A flat protein surface with exposed backbone, oily patches and scattered charges asks a binder to satisfy several kinds of chemistry at once. On the ferredoxin subunit of ethylbenzene dioxygenase from Gammaproteobacteria, the site combines a strand edge available for hydrogen bonding, hydrophobic side chains, and both acidic and basic residues. The binder is a nanobody. Nothing here is measured: all structures and effects on binding are a model's predictions.

Target sequence: MTEAAEKNDLAFLCDASEPVEGEGFRVELPNFPALAVFKYDDKFFVIDDKCSHGNASLCDGDVDGCEVECPFHAGAFNFMTGEPTAAPCTVPVRTYEARVVEGKLYMVI

Starting nanobody: QVQLQESGGGLVQAGGSLRLSCATSTHISNFAMMAWFRQAPGKEREFVAVLIGADSSTDYANSVKNRFTISRDNAKNTVYLQMNSLKPEDTAVYYCAASHFLRRDYNASYIDNWGQGTQVTVSS

A model of the two together, with the target as the first chain:
Amino acid sequence: MTEAAEKNDLAFLCDASEPVEGEGFRVELPNFPALAVFKYDDKFFVIDDKCSHGNASLCDGDVDGCEVECPFHAGAFNFMTGEPTAAPCTVPVRTYEARVVEGKLYMVI
Amino acid sequence: QVQLQESGGGLVQAGGSLRLSCATSTHISNFAMMAWFRQAPGKEREFVAVLIGADSSTDYANSVKNRFTISRDNAKNTVYLQMNSLKPEDTAVYYCAASHFLRRDYNASYIDNWGQGTQVTVSS
């Protein structure tokens, strides 16, 4: 077995038990844009919390499977890829690589 | 707000040993890193040792490798710095540090929580 192939820069997000499938979990880090964490199929996905179409928090949006609806604009995104899945959203949101180690959730930065 | 409190500093003769403690107000695994920095008079604060939250690995400044050991006690929310084979050039104020961010250059500018410091003086 090899150690992770790269020694990456990381940010601690939360305890892995805090995000719940079916709802977004907001993480705010010092001097960093707000993040939305989603749990799906025992995996974690991290994206920018700000909807790319407007000033809305994706963590407050309705979740259906791997998609989250923007709460103010009826658009939606696939939170695994950041890609918009419904109008009026047309611009992807940024995604981040998630890692779980000893019950704690990190992202690669 | 996270509180970090160092203890264990003091006066020791060259060749001696000292153990510093840093008690935290929160669980130490809730940070990407816990670290020790030090500052000698007239110098900038410099990296000494780090405990990386993600994999519990450690790293050290070259000047202290094989003499200093960082460790933790999760039950006490405490990080330690065991300092052996002390030299006069180890004389400094030692600071406990914690950050949500781990940057692999261990630059002090990325630290978001600092302790008040504890003086270590190594006499010749």
């Amino acid at each position: 077995m090899t150690e992770a192939a790269e020694k990456n820069d990381l940010a601690f997000l939360c305890d892995a038990s805090e995000p719940v499938e079916g709802e977004g979990f907001r993480v705010e880090l010092p001097n960093f844009p707000a993040l939305a964490v989603f749990k799906y199929d025992d995996k974690f996905f991290v994206i920018d919390d700000k909807c790319s179409h407007g000033n809305a928090s994706l963590c407050d949006g309705d979740v259906d499977g791997c998609e989250v609806e923007c709460p103010f604009h009826a658009g939606a995104f696939n939170f695994m890829t950041g890609e918009p899945t419904a109008a009026p959203c047309t611009v992807p949101v940024r995604t981040y690589e998630a890692r779980v180690v000893e019950g704690k959730l990190y992202m690669v930065i | 707000q996270v509180q970090l409190q160092e203890s264990g500093g003091g006066l020791v003769q060259a060749g001696g040993s000292l153990r510093l403690s840093c008690a935290t107000s929160t669980h130490i695994s809730n940070f990407a890193m816990m670290a020790w920095f030090r500052q000698a008079p007239g110098k900038e604060r410099e990296f000494v040792a780090v405990l990386i939250g993600a994999d519990s690995s450690t790293d050290y400044a070259n000047s202290v490798k094989n003499r200093f050991t960082i460790s933790r006690d999760n039950a006490k929310n405490t990080v330690y710095l065991q300092m052996n084979s002390l030299k006069p050039e180890d004389t400094a104020v030692y600071y406990c540090a914690a950050s949500h961010f781990l940057r692999r250059d261990y630059n002090a500018s990325y630290i978001d929580n600092w302790g008040q410091g504890t003086q270590v003086t190594v006499s010749s």

Numbering is sequential along each chain, not by an antibody scheme, and every change is in the binder. At the start, H100 and L102 in CDR3 pair backbone to backbone with target F12 and L10, while CDR1 and CDR2 meet target K104 and Y106. Each design is compared with its parent, the best so far.

The first design is A54->I + R104->Y. In CDR2, A54 touches target Y106 and hydrogen-bonds to it through the backbone; in CDR3, R104 lies against target K7 and hydrogen-bonds to N8 and D9. The pair comes out ahead in the prediction and becomes the parent. I54 adds target L10 and V101, while Y104 trades the bond to target N8 for packing. Covering more hydrophobic surface probably helps, though neither change is tested alone.

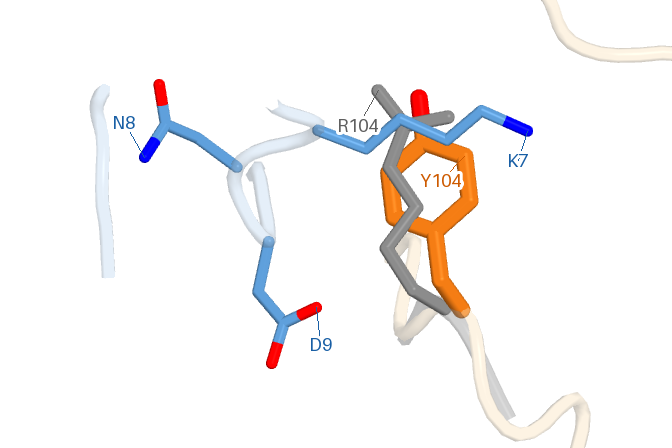
R104->Y beside target K7, N8 and D9, with the old side chain gray, the new one orange and target residues blue. In every panel, a dashed line is a polar contact in that particular model; the text follows the consensus of the predictions, so the two can differ.

Next is N30->A + F101->L. N30 in CDR1 rests on target F12, and F101 in CDR3 sits among target A11, L29, P30 and F32. In the prediction, this design falls far behind. The model cannot place it reliably, so there are no contacts to read; both smaller side chains may leave gaps.

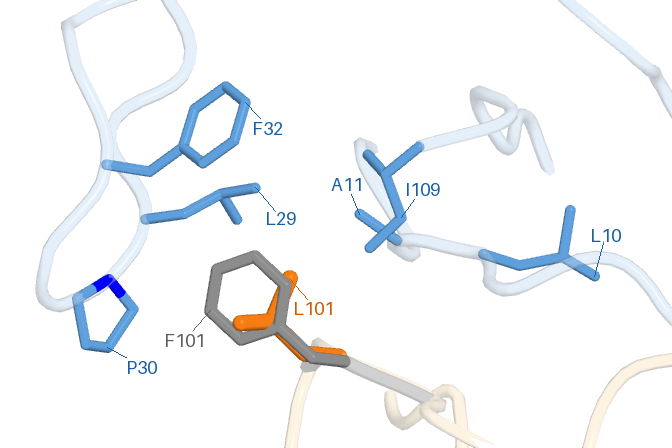
F101->L among target A11, L29, P30 and F32.

In S29->R + I54->P, the CDR1 serine hydrogen-bonds to target K104, and the isoleucine covers target L10, V101 and Y106. The prediction puts this design ahead, and both changes carry forward. R29 forms a salt bridge with target E102, lies along K104, and hydrogen-bonds to Y106 and the backbone of V101 and E102. Binder N30 gains a bond to target K104. This network plausibly outweighs P54's loss of target V101 and of the backbone bond to Y106.

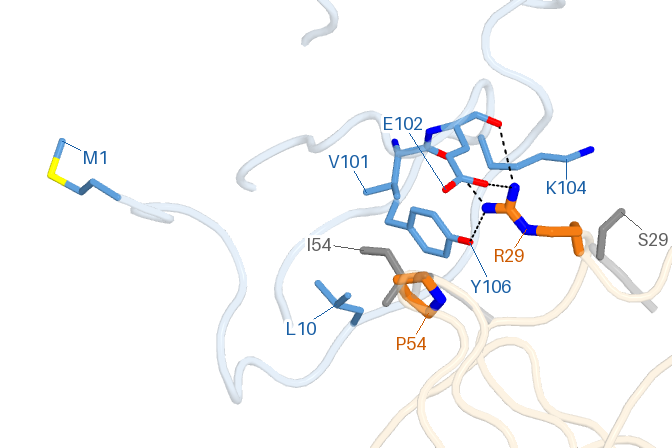
S29->R + I54->P with target L10, V101, E102, K104 and Y106.

F101->I + Y104->A replaces the ring in the hydrophobic patch around target L29 and the ring against target K7 and N8. It comes out far behind in the prediction. No dependable binding arrangement emerges, perhaps because too much aromatic surface is lost.

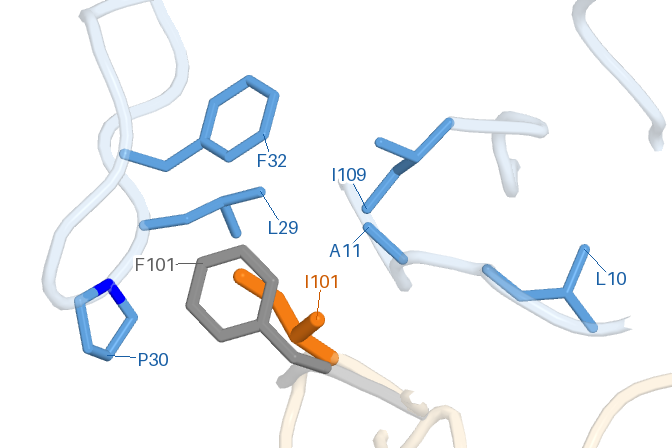
F101->I near target A11, L29, P30 and F32.

F31->M + Y104->K alters a CDR1 residue that grazes target F12 and Y106, along with that same tyrosine. The predicted result is far behind the parent. M31 stays peripheral, and K104 of the binder keeps only the backbone bond to target D9. Lost packing, or a positive charge near target K7, may be responsible.

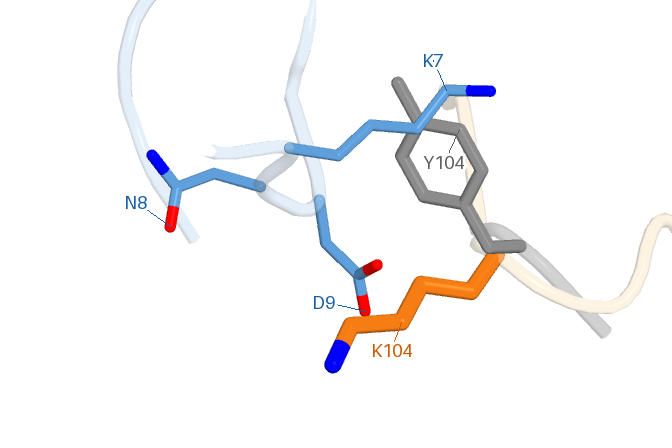
Y104->K beside target K7, N8 and D9.

F101->Y + D112->I changes two CDR3 residues that both touch target P30. This one comes out behind in the prediction. Y101 hydrogen-bonds to the backbone of target P30 and exchanges F32 for I109, while I112 still touches target P30. The added hydroxyl may shift the ring from its preferred seat.

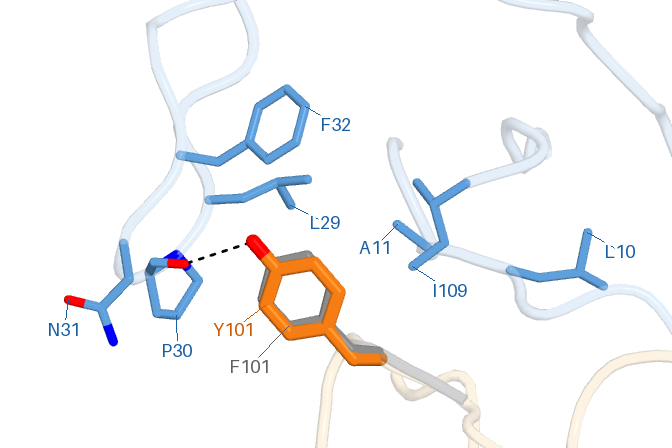
F101->Y with target L29, P30, F32 and I109.

With N30->W + F101->W, tryptophans replace the asparagine contacting target F12 and K104 and the phenylalanine in the hydrophobic patch. The prediction leaves them far behind. W30 reaches target D15 but loses the K104 bond; W101 gains target M107 and I109 but leaves P30. Binder R29 also loses contacts, suggesting that the bulk disturbs the fit.

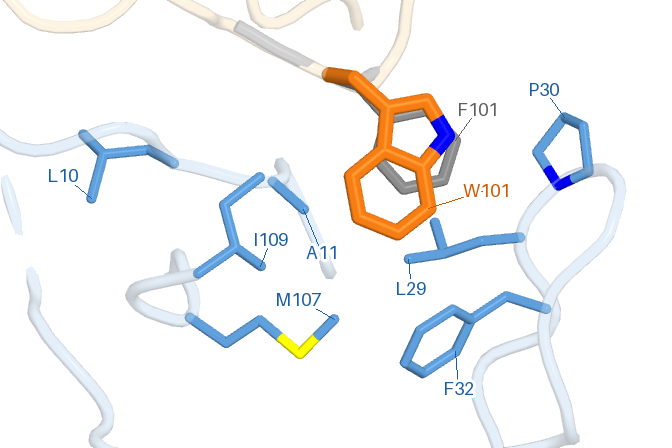
F101->W among target L29, P30, F32, M107 and I109.

R29->Q + L102->W involves the arginine bridging to target E102 and the leucine whose backbone pairs with target L10. It lands far behind in the prediction, with its placement uncertain. Glutamine cannot form the salt bridge, and tryptophan may crowd the strand edge.

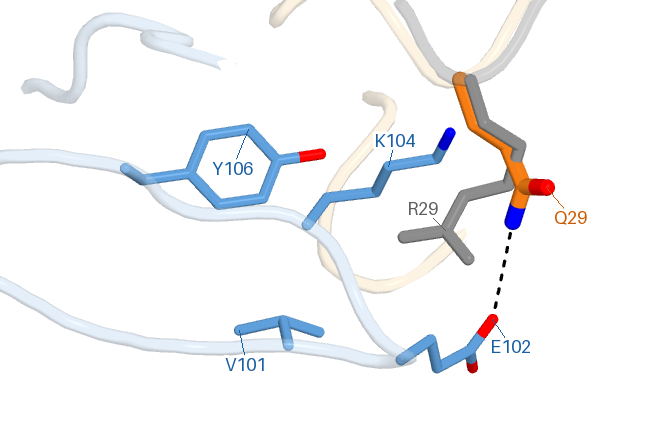
R29->Q near target V101, E102, K104 and Y106.

In L102->Y + Y104->N, the old residues run along target K7 to L10. The parent stays far ahead in the prediction. Both backbone bonds survive, Y102 touches target N8, and N104 hydrogen-bonds to the backbone of target K7. These gains seem not to replace the packing lost at binder positions 104 and 29.

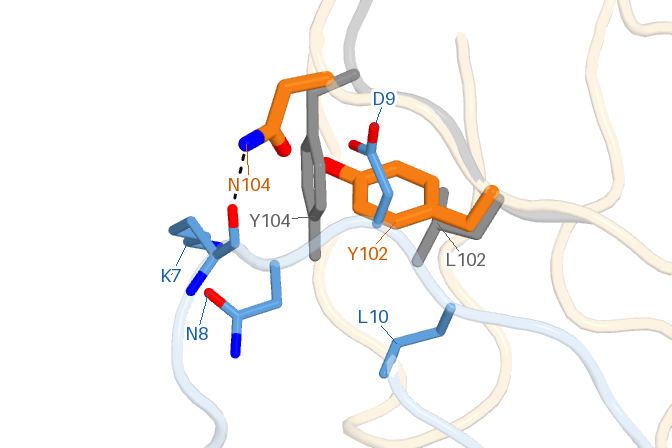
L102->Y + Y104->N along target K7, N8, D9 and L10.

R29->H + R103->Y exchanges the arginines that pair with target E102 and D9, respectively. The design comes out far behind in the prediction. H29 touches only target K104, and Y103 lies against target D9 and I109. Losing both salt bridges is the likely cost.

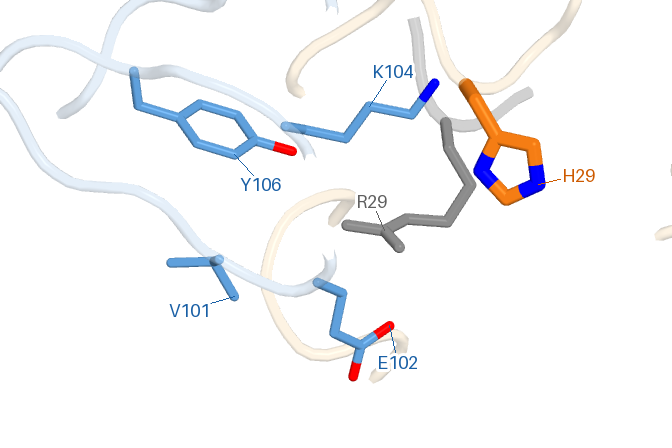
R29->H near target V101, E102, K104 and Y106.

Before N30->H + D112->Y, the asparagine contacts target F12 and K104, and the aspartate touches target P30. Afterward, the prediction is far behind the parent's. H30 lacks the bond to target K104, Y112 moves to target N31, and F101 also leaves target P30, so both loops may be displaced.

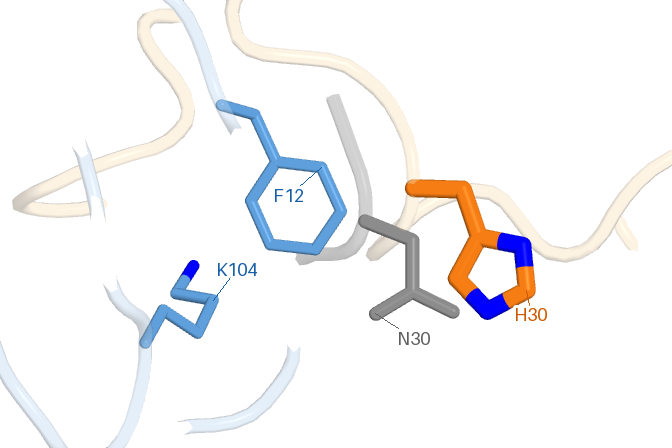
N30->H beside target F12 and K104.

N30->F + P54->Y pairs that asparagine with the proline resting on target L10 and Y106. It finishes far behind in the prediction. Y54 recovers target V101 and the backbone bond to Y106, and binder G53 adds hydrogen bonds. However, F30 has no bond to target K104, and R29 loses its bond to the backbone of target E102. These mixed contacts do not readily explain so large a drop.

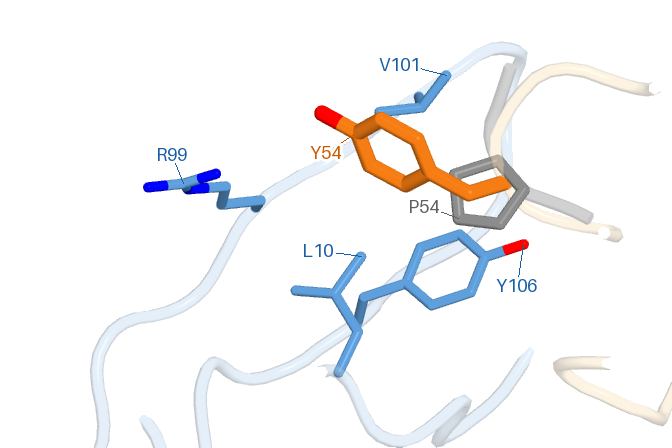
P54->Y with target L10, R99, V101 and Y106.

F101->L + R103->K makes chemically conservative changes at the hydrophobic patch and the salt bridge to target D9. The prediction places it far behind. L101 reaches only target A11, K103 touches target D9 without bridging, and Y104 loses its backbone bond. Shape and reach appear to matter beyond hydrophobicity and charge.

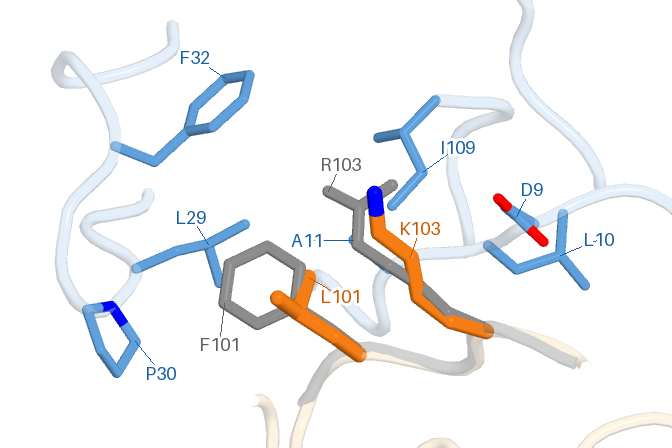
F101->L + R103->K with target D9, A11, L29, P30 and F32.

In G53->T + R103->H, the CDR2 glycine only brushes target Y106, while the arginine pairs with target D9. This design comes out behind in the prediction. T53 adds little, and H103 hydrogen-bonds to target D9 and touches I109, which may partly compensate for the missing salt bridge.

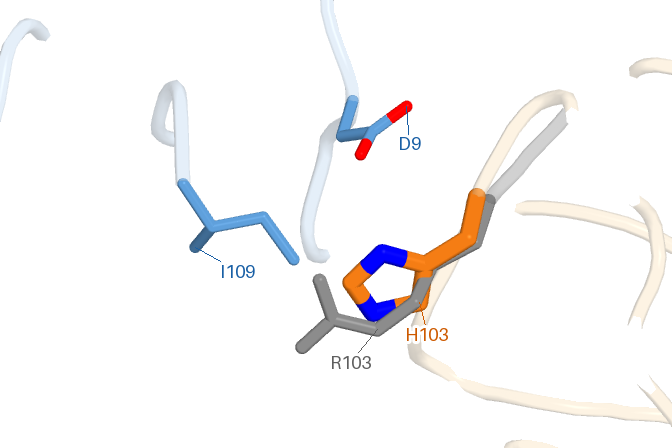
R103->H beside target D9 and I109.

R29->K + F31->Y changes the center of the network around target E102 and the ring skimming target F12 and Y106. It trails the parent in the prediction. K29 keeps the salt bridge alone, Y31 remains marginal, and Y104 loses its backbone bond. Lysine probably cannot match arginine's broad set of hydrogen-bond donors.

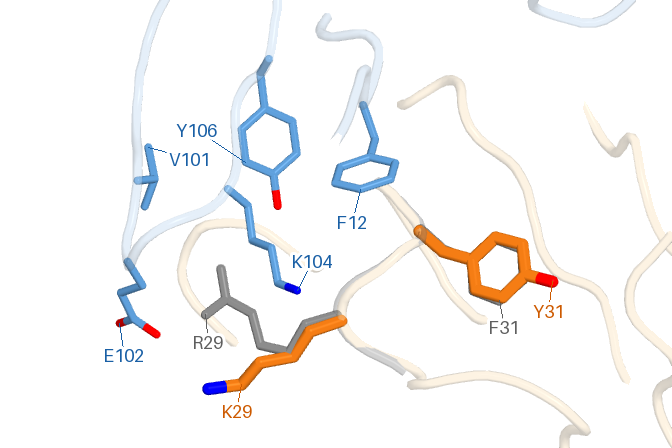
R29->K + F31->Y with target F12, E102, K104 and Y106.

L102->S + R103->Q acts on neighbors that hold the backbone of target L10 and the charge of target D9. In the prediction it ends far behind, without a trustworthy bound structure. A neutral glutamine and a weaker strand-forming serine could both contribute.

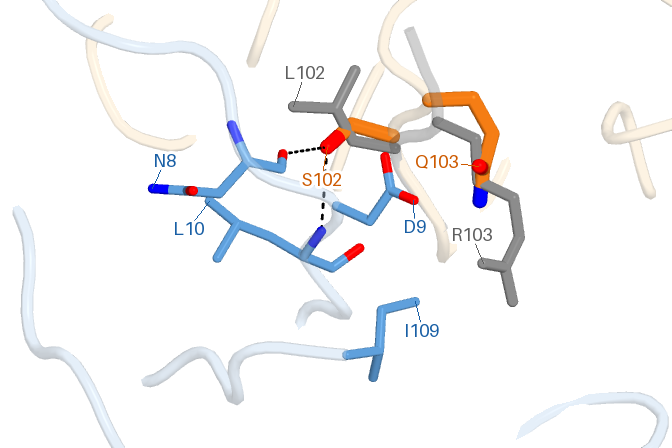
L102->S + R103->Q near target N8, D9, L10 and I109.

P54->K + R103->M replaces the proline against target L10 and Y106 and the arginine at target D9. It comes out far behind in the prediction, and its position on the target is unresolved. Adding charge at an oily spot while removing it opposite an acid is a plausible cause.

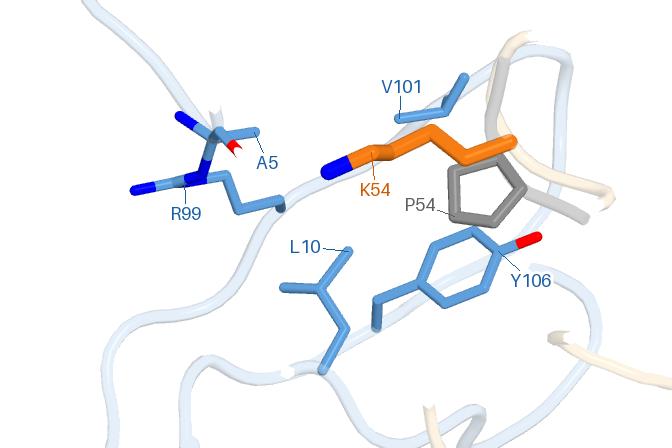
P54->K, laid onto the parent's pose, near target L10, V101 and Y106.

The best design overall carries S29->R + A54->P + R104->Y. It comes out ahead of the start in the prediction, with moderate confidence in its modelled interface.

Final nanobody: QVQLQESGGGLVQAGGSLRLSCATSTHIRNFAMMAWFRQAPGKEREFVAVLIGPDSSTDYANSVKNRFTISRDNAKNTVYLQMNSLKPEDTAVYYCAASHFLRYDYNASYIDNWGQGTQVTVSS

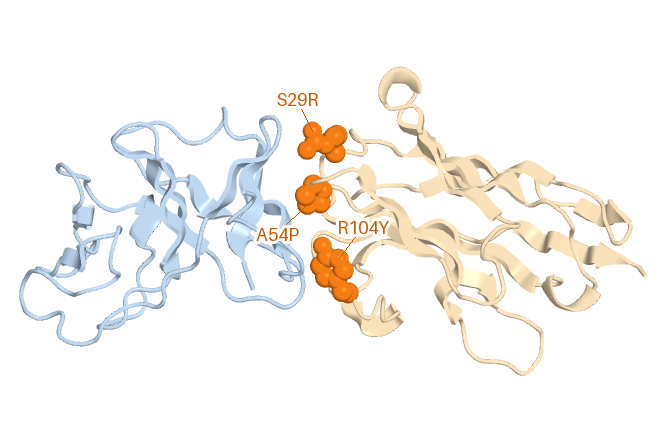
The final complex, with the target pale blue, the binder pale orange and side chains that differ from the start as orange spheres.

The predictions favor a CDR3 that pairs with the target's strand through H100 and L102, with phenylalanine at 101 for the hydrophobic patch, arginine at 103 for target D9, and tyrosine at 104 against target K7 and N8. In CDR1 they favor arginine at 29, combining charge and hydrogen bonds around target E102, and asparagine at 30 for target K104. At binder position 54, a compact nonpolar residue such as proline or isoleucine suits target L10 and Y106.

Because every change comes in a pair, these preferences are inferences. They argue against resizing or hydroxylating F101, putting rings at binder position 30, and replacing either arginine, even with lysine.